# Designing a nanobody against a DUF1858 domain

The starting design is a nanobody whose three binding loops, CDR1 to CDR3, rest against helices and adjoining loops of a DUF1858 domain-containing protein from Bacillota.

Target sequence: MKELDLSRNLFDLVTDYPEIKTIMAEIGFAAIEKPRMLQTAGRYMTIEKGARLKKIPLSQIVAAFEAAGFTVTGGK

Starting design: EVQLVESGGGLVKPGGSLRLSCAASGFTISPYSMAWFRQAPGKEREFVSKINIVGETEYADSVKGRFTISRDNAKNSLYLQMNSLRAEDTAVYYCARSQFRGGRMIWIWGQGTLVTVSS

Co-folded model of the target and the binder:
Amino acid sequence: MKELDLSRNLFDLVTDYPEIKTIMAEIGFAAIEKPRMLQTAGRYMTIEKGARLKKIPLSQIVAAFEAAGFTVTGGK
Amino acid sequence: EVQLVESGGGLVKPGGSLRLSCAASGFTISPYSMAWFRQAPGKEREFVSKINIVGETEYADSVKGRFTISRDNAKNSLYLQMNSLRAEDTAVYYCARSQFRGGRMIWIWGQGTLVTVSS
């Protein structure tokens, strides 16, 4: 069971599931593919924060991860 | 069952226009990136255009300014408006849906629709 815990930072999520990087880049977060970005800013960034900054509804991101086989937790 | 069915192909003269449609069934397109690819005789399938879940688009250099991809999630359909067609646009055009597998994105293909651009 692949779990996407929205309370966790991006670095930790991608460490557990590297495909999160590819999915986030496809949604429009291309900077995540830069390794130094992930190791630095990614430790402070969450998917919710990224969604707010890009003005993408979180529900669309959640639906994309669910379509990729993740169970989404930790939000709200 | 997941299906993608393309339509709208045909014979057209250089400079003409066609609009391709792709009807999806067995799933909703909304959480997926959608794309058009094409394959000319004797060549490998090549990227034409992509539209992601938030509506951002990408085009191959060879079709920029001439082709427009769009999606209509309410009709569960993908479209390709092709203008200023050239002989080199002759190919079978495939609708595709993104699929994440093993940490990589792959494409699930439709059956294809033939576009022939000829005098």
């Amino acid at each position: 069971m692949k779990e996407l815990d929205l309370s966790r930072n991006l670095f930790d999520l991608v460490t557990d599931y590297p495909e999160i990087k590819t999915i986030m880049a496809e949604i429009g977060f291309a900077a995540i593919e830069k390794p130094r970005m992930l190791q630095t800013a990614g430790r402070y960034m969450t998917i919710e924060k990224g969604a707010r900054l890009k003005k993408i509804p979180l529900s669309q991101i959640v639906a994309a991860f669910e379509a990729a086989g993740f169970t989404v937790t930790g939000g709200k | 069952e997941v299906q993608l069915v393309e339509s709208g192909g045909g014979l057209v003269k250089p400079g003409g226009s066609l609009r391709l449609s792709c009807a999806a069934s067995g799933f909703t397109i909304s959480p997926y990136s959608m794309a058009w690819f094409r394959q000319a005789p004797g060549k490998e399938r090549e990227f034409v255009s992509k539209i992601n879940i938030v509506g951002e688009t990408e085009y191959a250099d060879s079709v920029k300014g001439r082709f427009t991809i769009s999606r209509d999630n309410a009709k569960n359909s993908l479209y390709l408006q092709m203008n200023s067609l050239r002989a080199e646009d002759t190919a079978v055009y495939y609708c595709a849906r993104s699929q994440f597998r093993g940490g990589r994105m792959i494409w699930i293909w439709g059956q294809g629709t033939l576009v022939t651009v000829s005098s």

Every structure and effect described here comes from computational prediction, not measurement. Numbering is sequential along each chain, and residues belong to the binder unless marked as the target's.

In CDR1, P31 and Y32 lie against a target helix. In CDR2, I53 and V54 meet target I27 and I56, respectively, while F100 in CDR3 covers target T22, I23 and A68. All three loops reach target E26. Each design is compared with the best so far, called the reference, beginning with this one.

## 1. K50E

K50 in CDR2 forms a salt bridge with target E26. What happens when its charge is reversed?

Prediction: Computed binding goes down sharply, and the nanobody has no reliable placement. The likely cause is that two negative charges now face each other where opposite charges had paired.

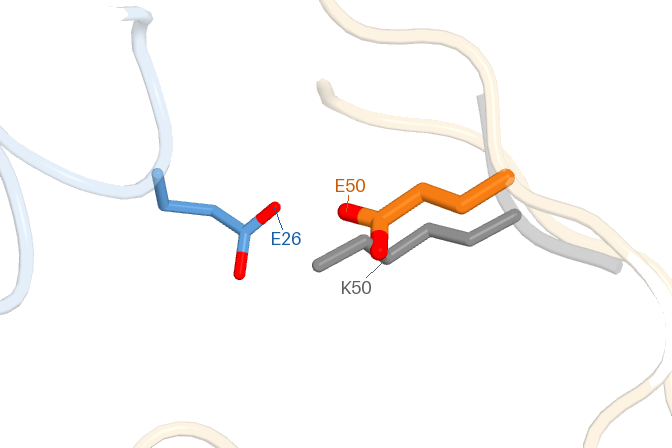
K50E beside target E26, with the old side chain gray, the new one orange and the target blue. Here and below, any dashes link polar atoms that lie close in one sampled model; the text follows the consensus of the predictions, so the two can differ.

## 2. I53V, E56N and M105L

In CDR2, I53 rests on target I27 and Q60, and E56 grazes target I27 and G28. M105 in CDR3 touches target E26. How do a smaller side chain, a neutral amide and a branched leucine fare?

Prediction: Affinity is predicted to increase, and this design becomes the reference. V53 and V54 gain backbone-to-backbone hydrogen bonds with target E26 and I27, respectively, and L105 also reaches target T22. N52 loses a hydrogen bond, and F100 its packing, with target E26. Valine may let CDR2 sit closer, though no edit is isolated.

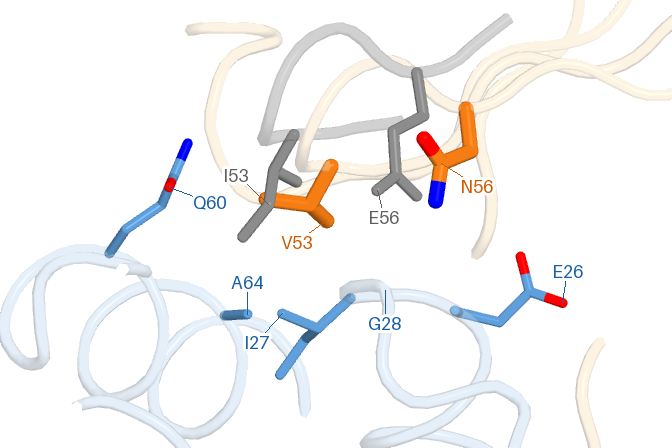
I53V and E56N near target E26, I27, G28 and Q60.

## 3. R101E, L105M and I106T

In CDR3, L105 touches target T22 and E26, while R101 and I106 make no lasting contact. What follows from restoring methionine, reversing a charge and adding a hydroxyl?

Prediction: This is expected to be a weaker binder. M105 misses target T22, and S33, V53 and V54 lose hydrogen bonds to the target backbone. Leucine may brace the interface, but the other edits could also alter the loop.

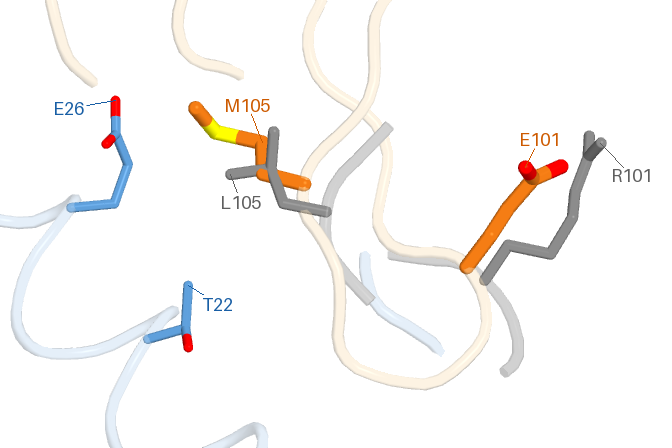
L105M and R101E, with target T22 and E26.

## 4. S33R, K50R and V53G

S33 in CDR1 hydrogen-bonds to target E26, K50 pairs with the same glutamate, and V53 lies against target I27 and Q60. What do two arginines and a glycine do here?

Prediction: They are expected to hurt greatly, and no dependable pose emerges. Despite their suitable charge, the arginines may crowd target E26, while glycine removes a packing side chain.

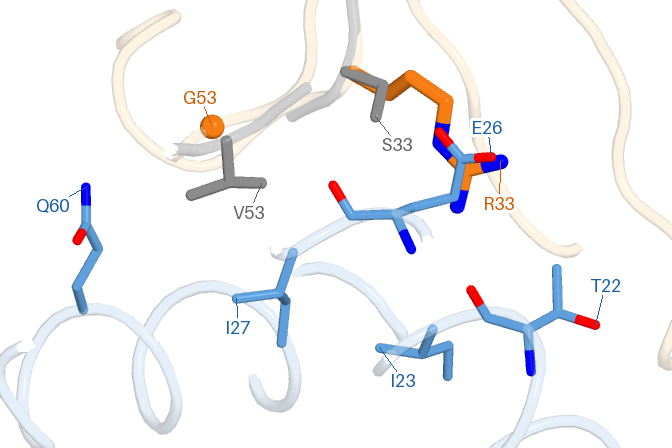
S33R and V53G overlaid on the reference pose, near target E26, I27 and Q60.

## 5. S33Y, N56Q and F100K

S33 bonds to target E26, N56 brushes target G28, and F100 covers target T22, I23 and A68. How does the interface respond to a new ring, a longer amide and a charge?

Prediction: Computed binding drops steeply, leaving the binding position uncertain. Tyrosine may be too large, and lysine probably suits the mostly nonpolar patch poorly.

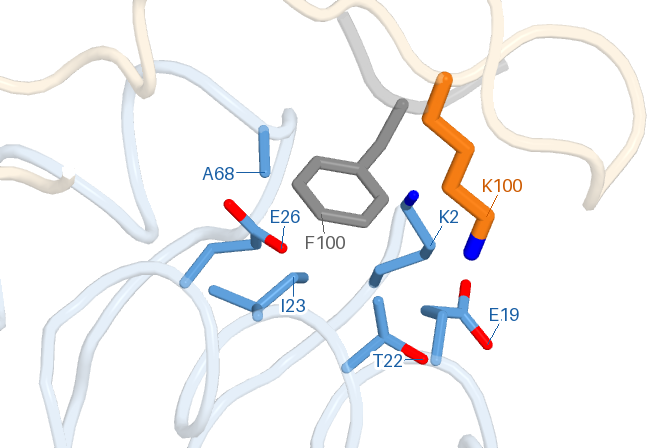
F100K overlaid on the reference pose, among target T22, I23, E26 and A68.

## 6. S33H, N52K and F100M

S33 and the CDR2 residue N52 both meet target E26, beside the patch under F100. What if both grow while F100 becomes a flexible methionine?

Prediction: A much weaker binder is expected, with no trustworthy pose. Crowding around target E26 and loss of the aromatic ring are both plausible causes.

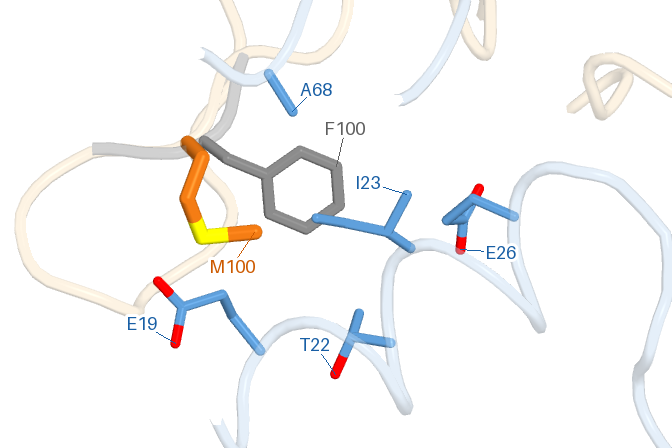
F100M overlaid on the reference pose, with target T22, I23, E26 and A68.

## 7. Y32F, S33V and V54Y

Y32 touches target A67, S33 bonds to target E26, and V54 sits against target I27 and I56. What comes of removing two CDR1 hydroxyls and enlarging V54?

Prediction: Modelled affinity decreases greatly, and the complex has no settled arrangement. Valine cannot make serine's side-chain hydrogen bond, which may contribute, as may tyrosine's bulk.

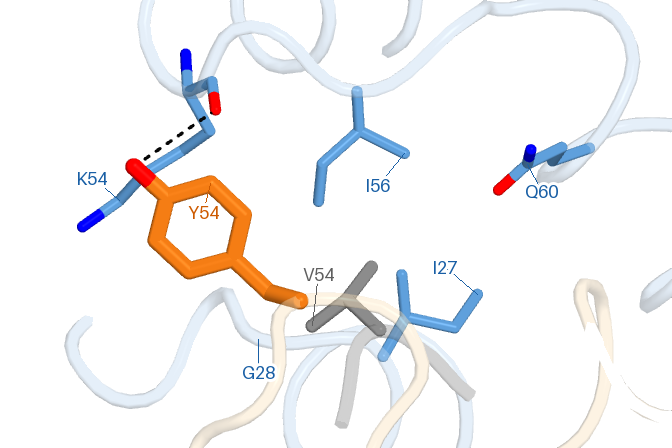
V54Y near target I27, G28, K54 and I56.

## 8. I29F

I29 in CDR1 has no consistent contact with the target. Does a larger, aromatic residue matter here?

Prediction: The edit is expected to hurt. F29 also stays off the target. S33 and F100 gain packing against target E26, but V53 and V54 lose their backbone bonds, suggesting an indirect effect on how the loops sit.

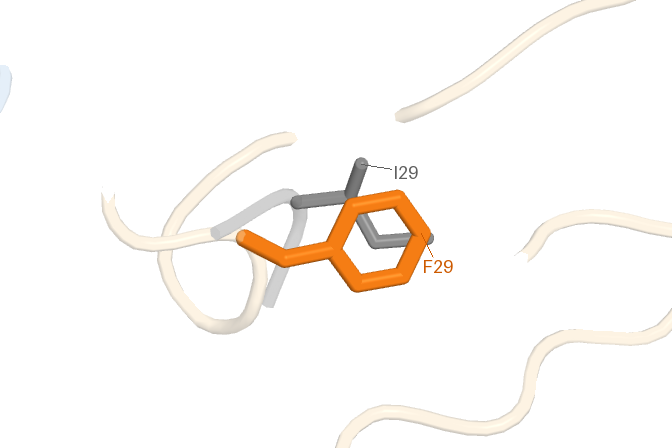
I29F, with no target residue close enough to draw.

## 9. N52T

N52 leans on target E26. How does threonine, shorter and branched, compare?

Prediction: Computed binding goes up substantially, making this the new reference. T52 touches target E26 and G28 and hydrogen-bonds to the backbone of target I27. V53 gains a backbone bond there too, while S33 exchanges its bond to the backbone of target E26 for packing. A compact polar side chain seems to fit this helix end closely.

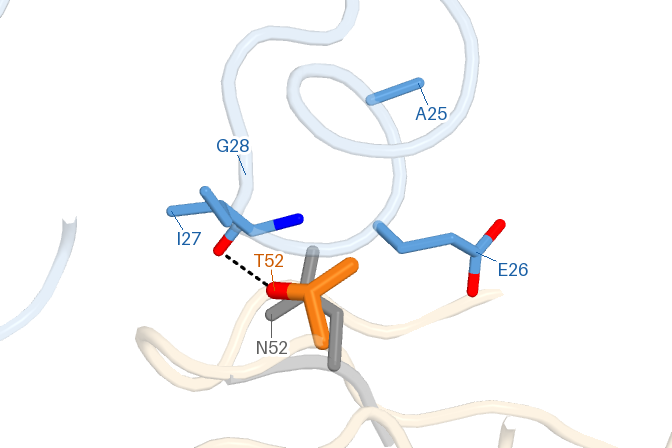
N52T beside target A25, E26, I27 and G28.

## 10. K50H, V54W and L105N

K50 pairs with target E26, V54 contacts target I27 and I56, and L105 meets target T22 and E26. What happens with histidine, tryptophan and asparagine in their places?

Prediction: This is expected to be a far weaker binder, and it cannot be placed reliably. Mostly neutral histidine probably forfeits the salt bridge, and the other edits may disturb nonpolar packing.

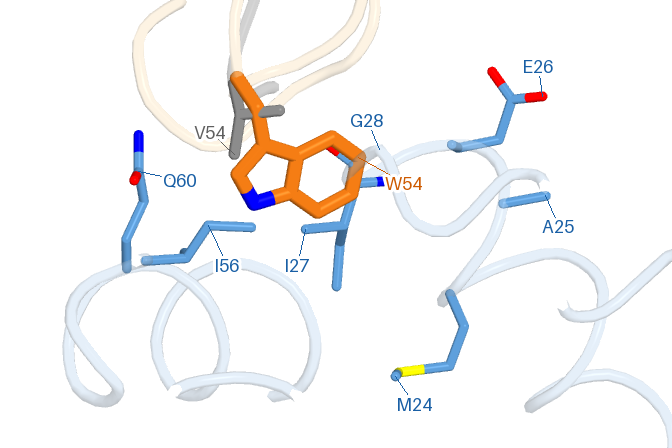
V54W overlaid on the reference pose, near target I27, G28 and I56.

## 11. V53I, N56I and R101S

V53 bonds through its backbone to target E26 and I27, N56 skims target G28, and R101 has no regular partner. What do two isoleucines and a serine change?

Prediction: Modelled affinity decreases sharply. I53 still touches target I27 and Q60 but lacks the backbone bonds, and T52 loses its bond to target I27. The extra carbon may hold CDR2 away, consistent with design 2, although both comparisons involve other edits.

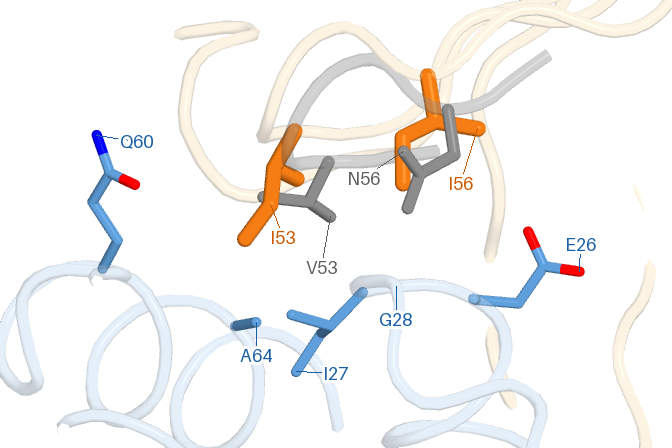
V53I and N56I near target E26, I27, G28 and Q60.

## 12. P31V

P31 in CDR1 lies on target A63 and A67. What is the effect of similarly sized valine?

Prediction: Computed binding goes down. V31 touches the same alanines, so the contacts do not explain the result. Proline's rigidity may help shape the loop.

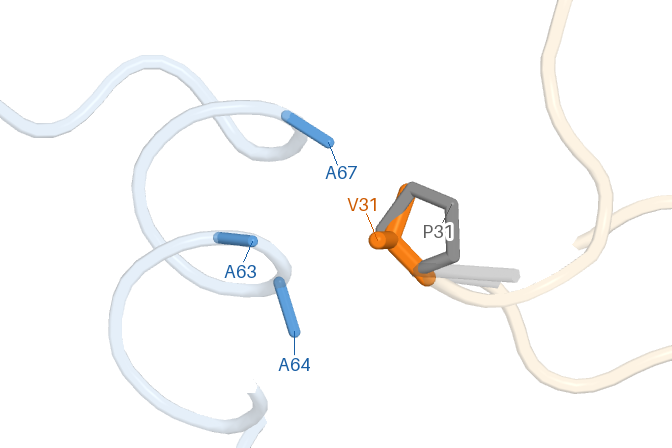
P31V against target A63, A64 and A67.

## 13. P31A

What if that proline, resting on target A63 and A67, becomes the smaller alanine?

Prediction: This edit is expected to hurt a great deal. A31 only grazes target A63, A64 and A67, so it probably sacrifices packing as well as rigidity.

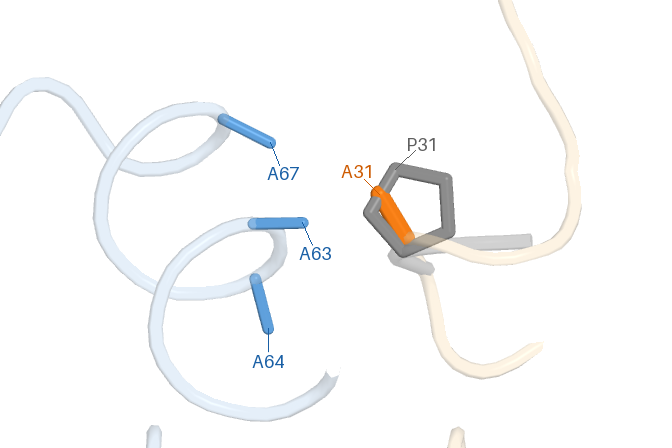
P31A against target A63, A64 and A67.

## 14. Y32M, S33N and V54T

Y32 meets target A67, S33 bonds to target E26, and V54 rests on target I27 and I56. How do a flexible chain, an amide and a small polar residue compare?

Prediction: Computed binding falls a long way, and the pose shifts. T54 adds a hydrogen bond to target I27 and reaches target G28 and F29, but P31 and M32 lose target A67. N33 bonds to the backbone of target E26 instead of its side chain. The new contacts apparently cannot offset the displacement of CDR1.

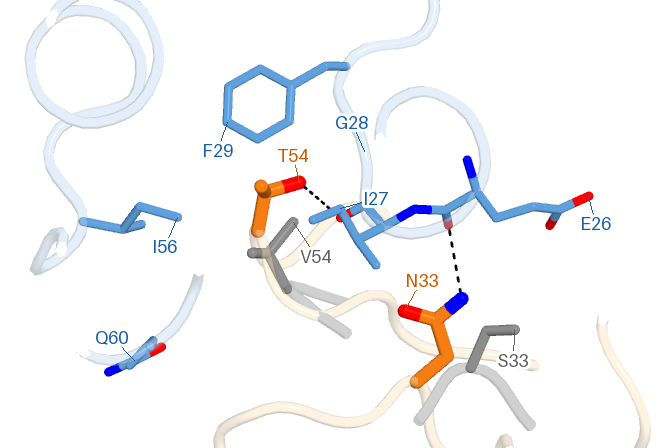
V54T and S33N with target E26, I27, G28, F29 and I56.

## 15. P31K, S33T and V53I

P31 covers target A63 and A67, S33 engages target E26, and V53 touches target I27 and Q60. What if all three grow?

Prediction: A much weaker binder is expected, without a credible pose. Lysine may suit the alanine patch poorly, and the added methyl groups may crowd the site.

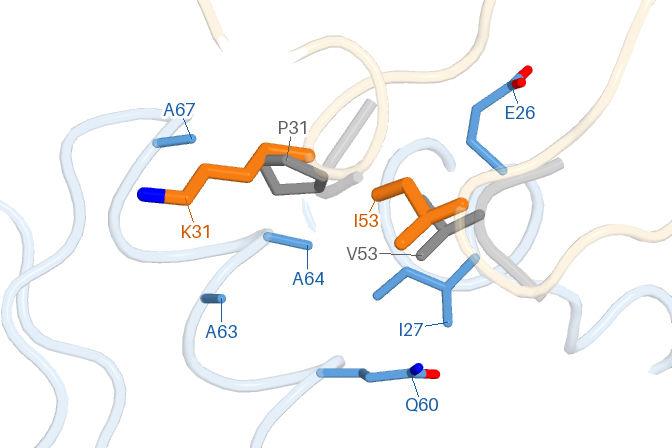
V53I and P31K near target I27, Q60, A63 and A67.

## 16. I29L, V53F and N56I

I29 stays off the target, V53 bonds to the backbone of target E26 and I27, and N56 brushes target G28. What do leucine, an aromatic ring and isoleucine bring?

Prediction: Affinity is predicted to decrease greatly. F53 spreads across target I23, E26, I27, I61 and A64 and bonds through its backbone to target Q60, while binder I56 meets target I27. However, the former backbone pairing at position 53 and the K50 salt bridge disappear. Broader packing seems a poor substitute for them.

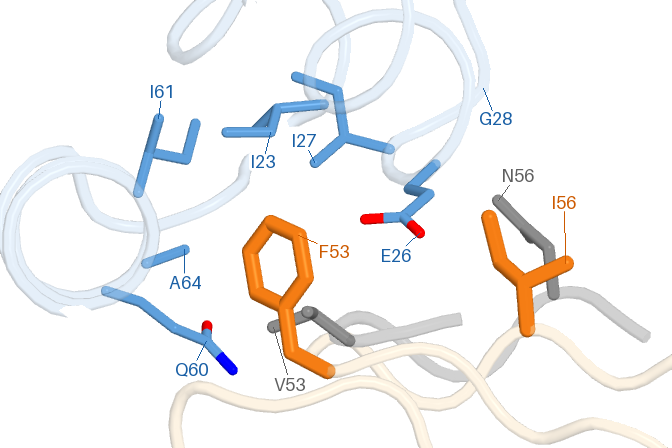
V53F and N56I among target I23, E26, I27, Q60, I61 and A64.

## What this target wants

The best design is design 9, which carries N52T, I53V, E56N and M105L and is predicted to bind far more strongly than the start.

Final design: EVQLVESGGGLVKPGGSLRLSCAASGFTISPYSMAWFRQAPGKEREFVSKITVVGNTEYADSVKGRFTISRDNAKNSLYLQMNSLRAEDTAVYYCARSQFRGGRLIWIWGQGTLVTVSS

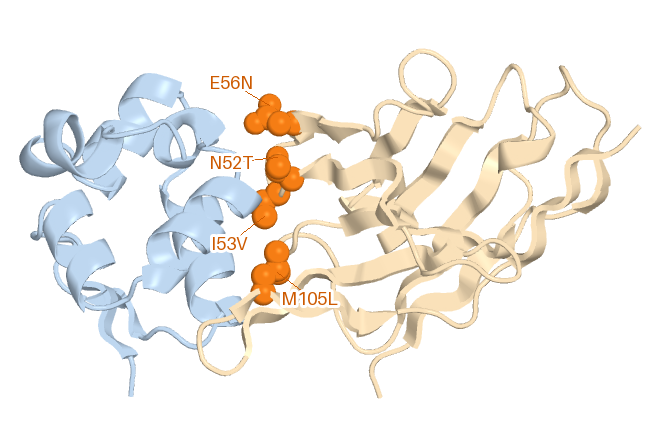
The final complex, with the target pale blue, the binder pale orange and side chains that differ from the start as orange spheres.

The predictions favor surrounding target E26 with a positive lysine at binder position 50 and a small hydrogen-bonding serine at 33. They also favor compact T52, V53 and V54, which appear to let CDR2 bond with the backbone of target E26 and I27. Around this center, they favor nonpolar packing: rigid P31 and aromatic Y32 on the target's alanine patch, aromatic F100 over target I23 and A68, and L105 by target T22.

The changes they disfavor include a negative charge at 50, replacement of P31 and an aromatic ring at 29. Designs with larger residues at 33, 53 or 54 also fare poorly, though always alongside other edits. Overall, the predictions favor a close fit that keeps the salt bridge and backbone hydrogen bonds over bulk that merely touches more of the target.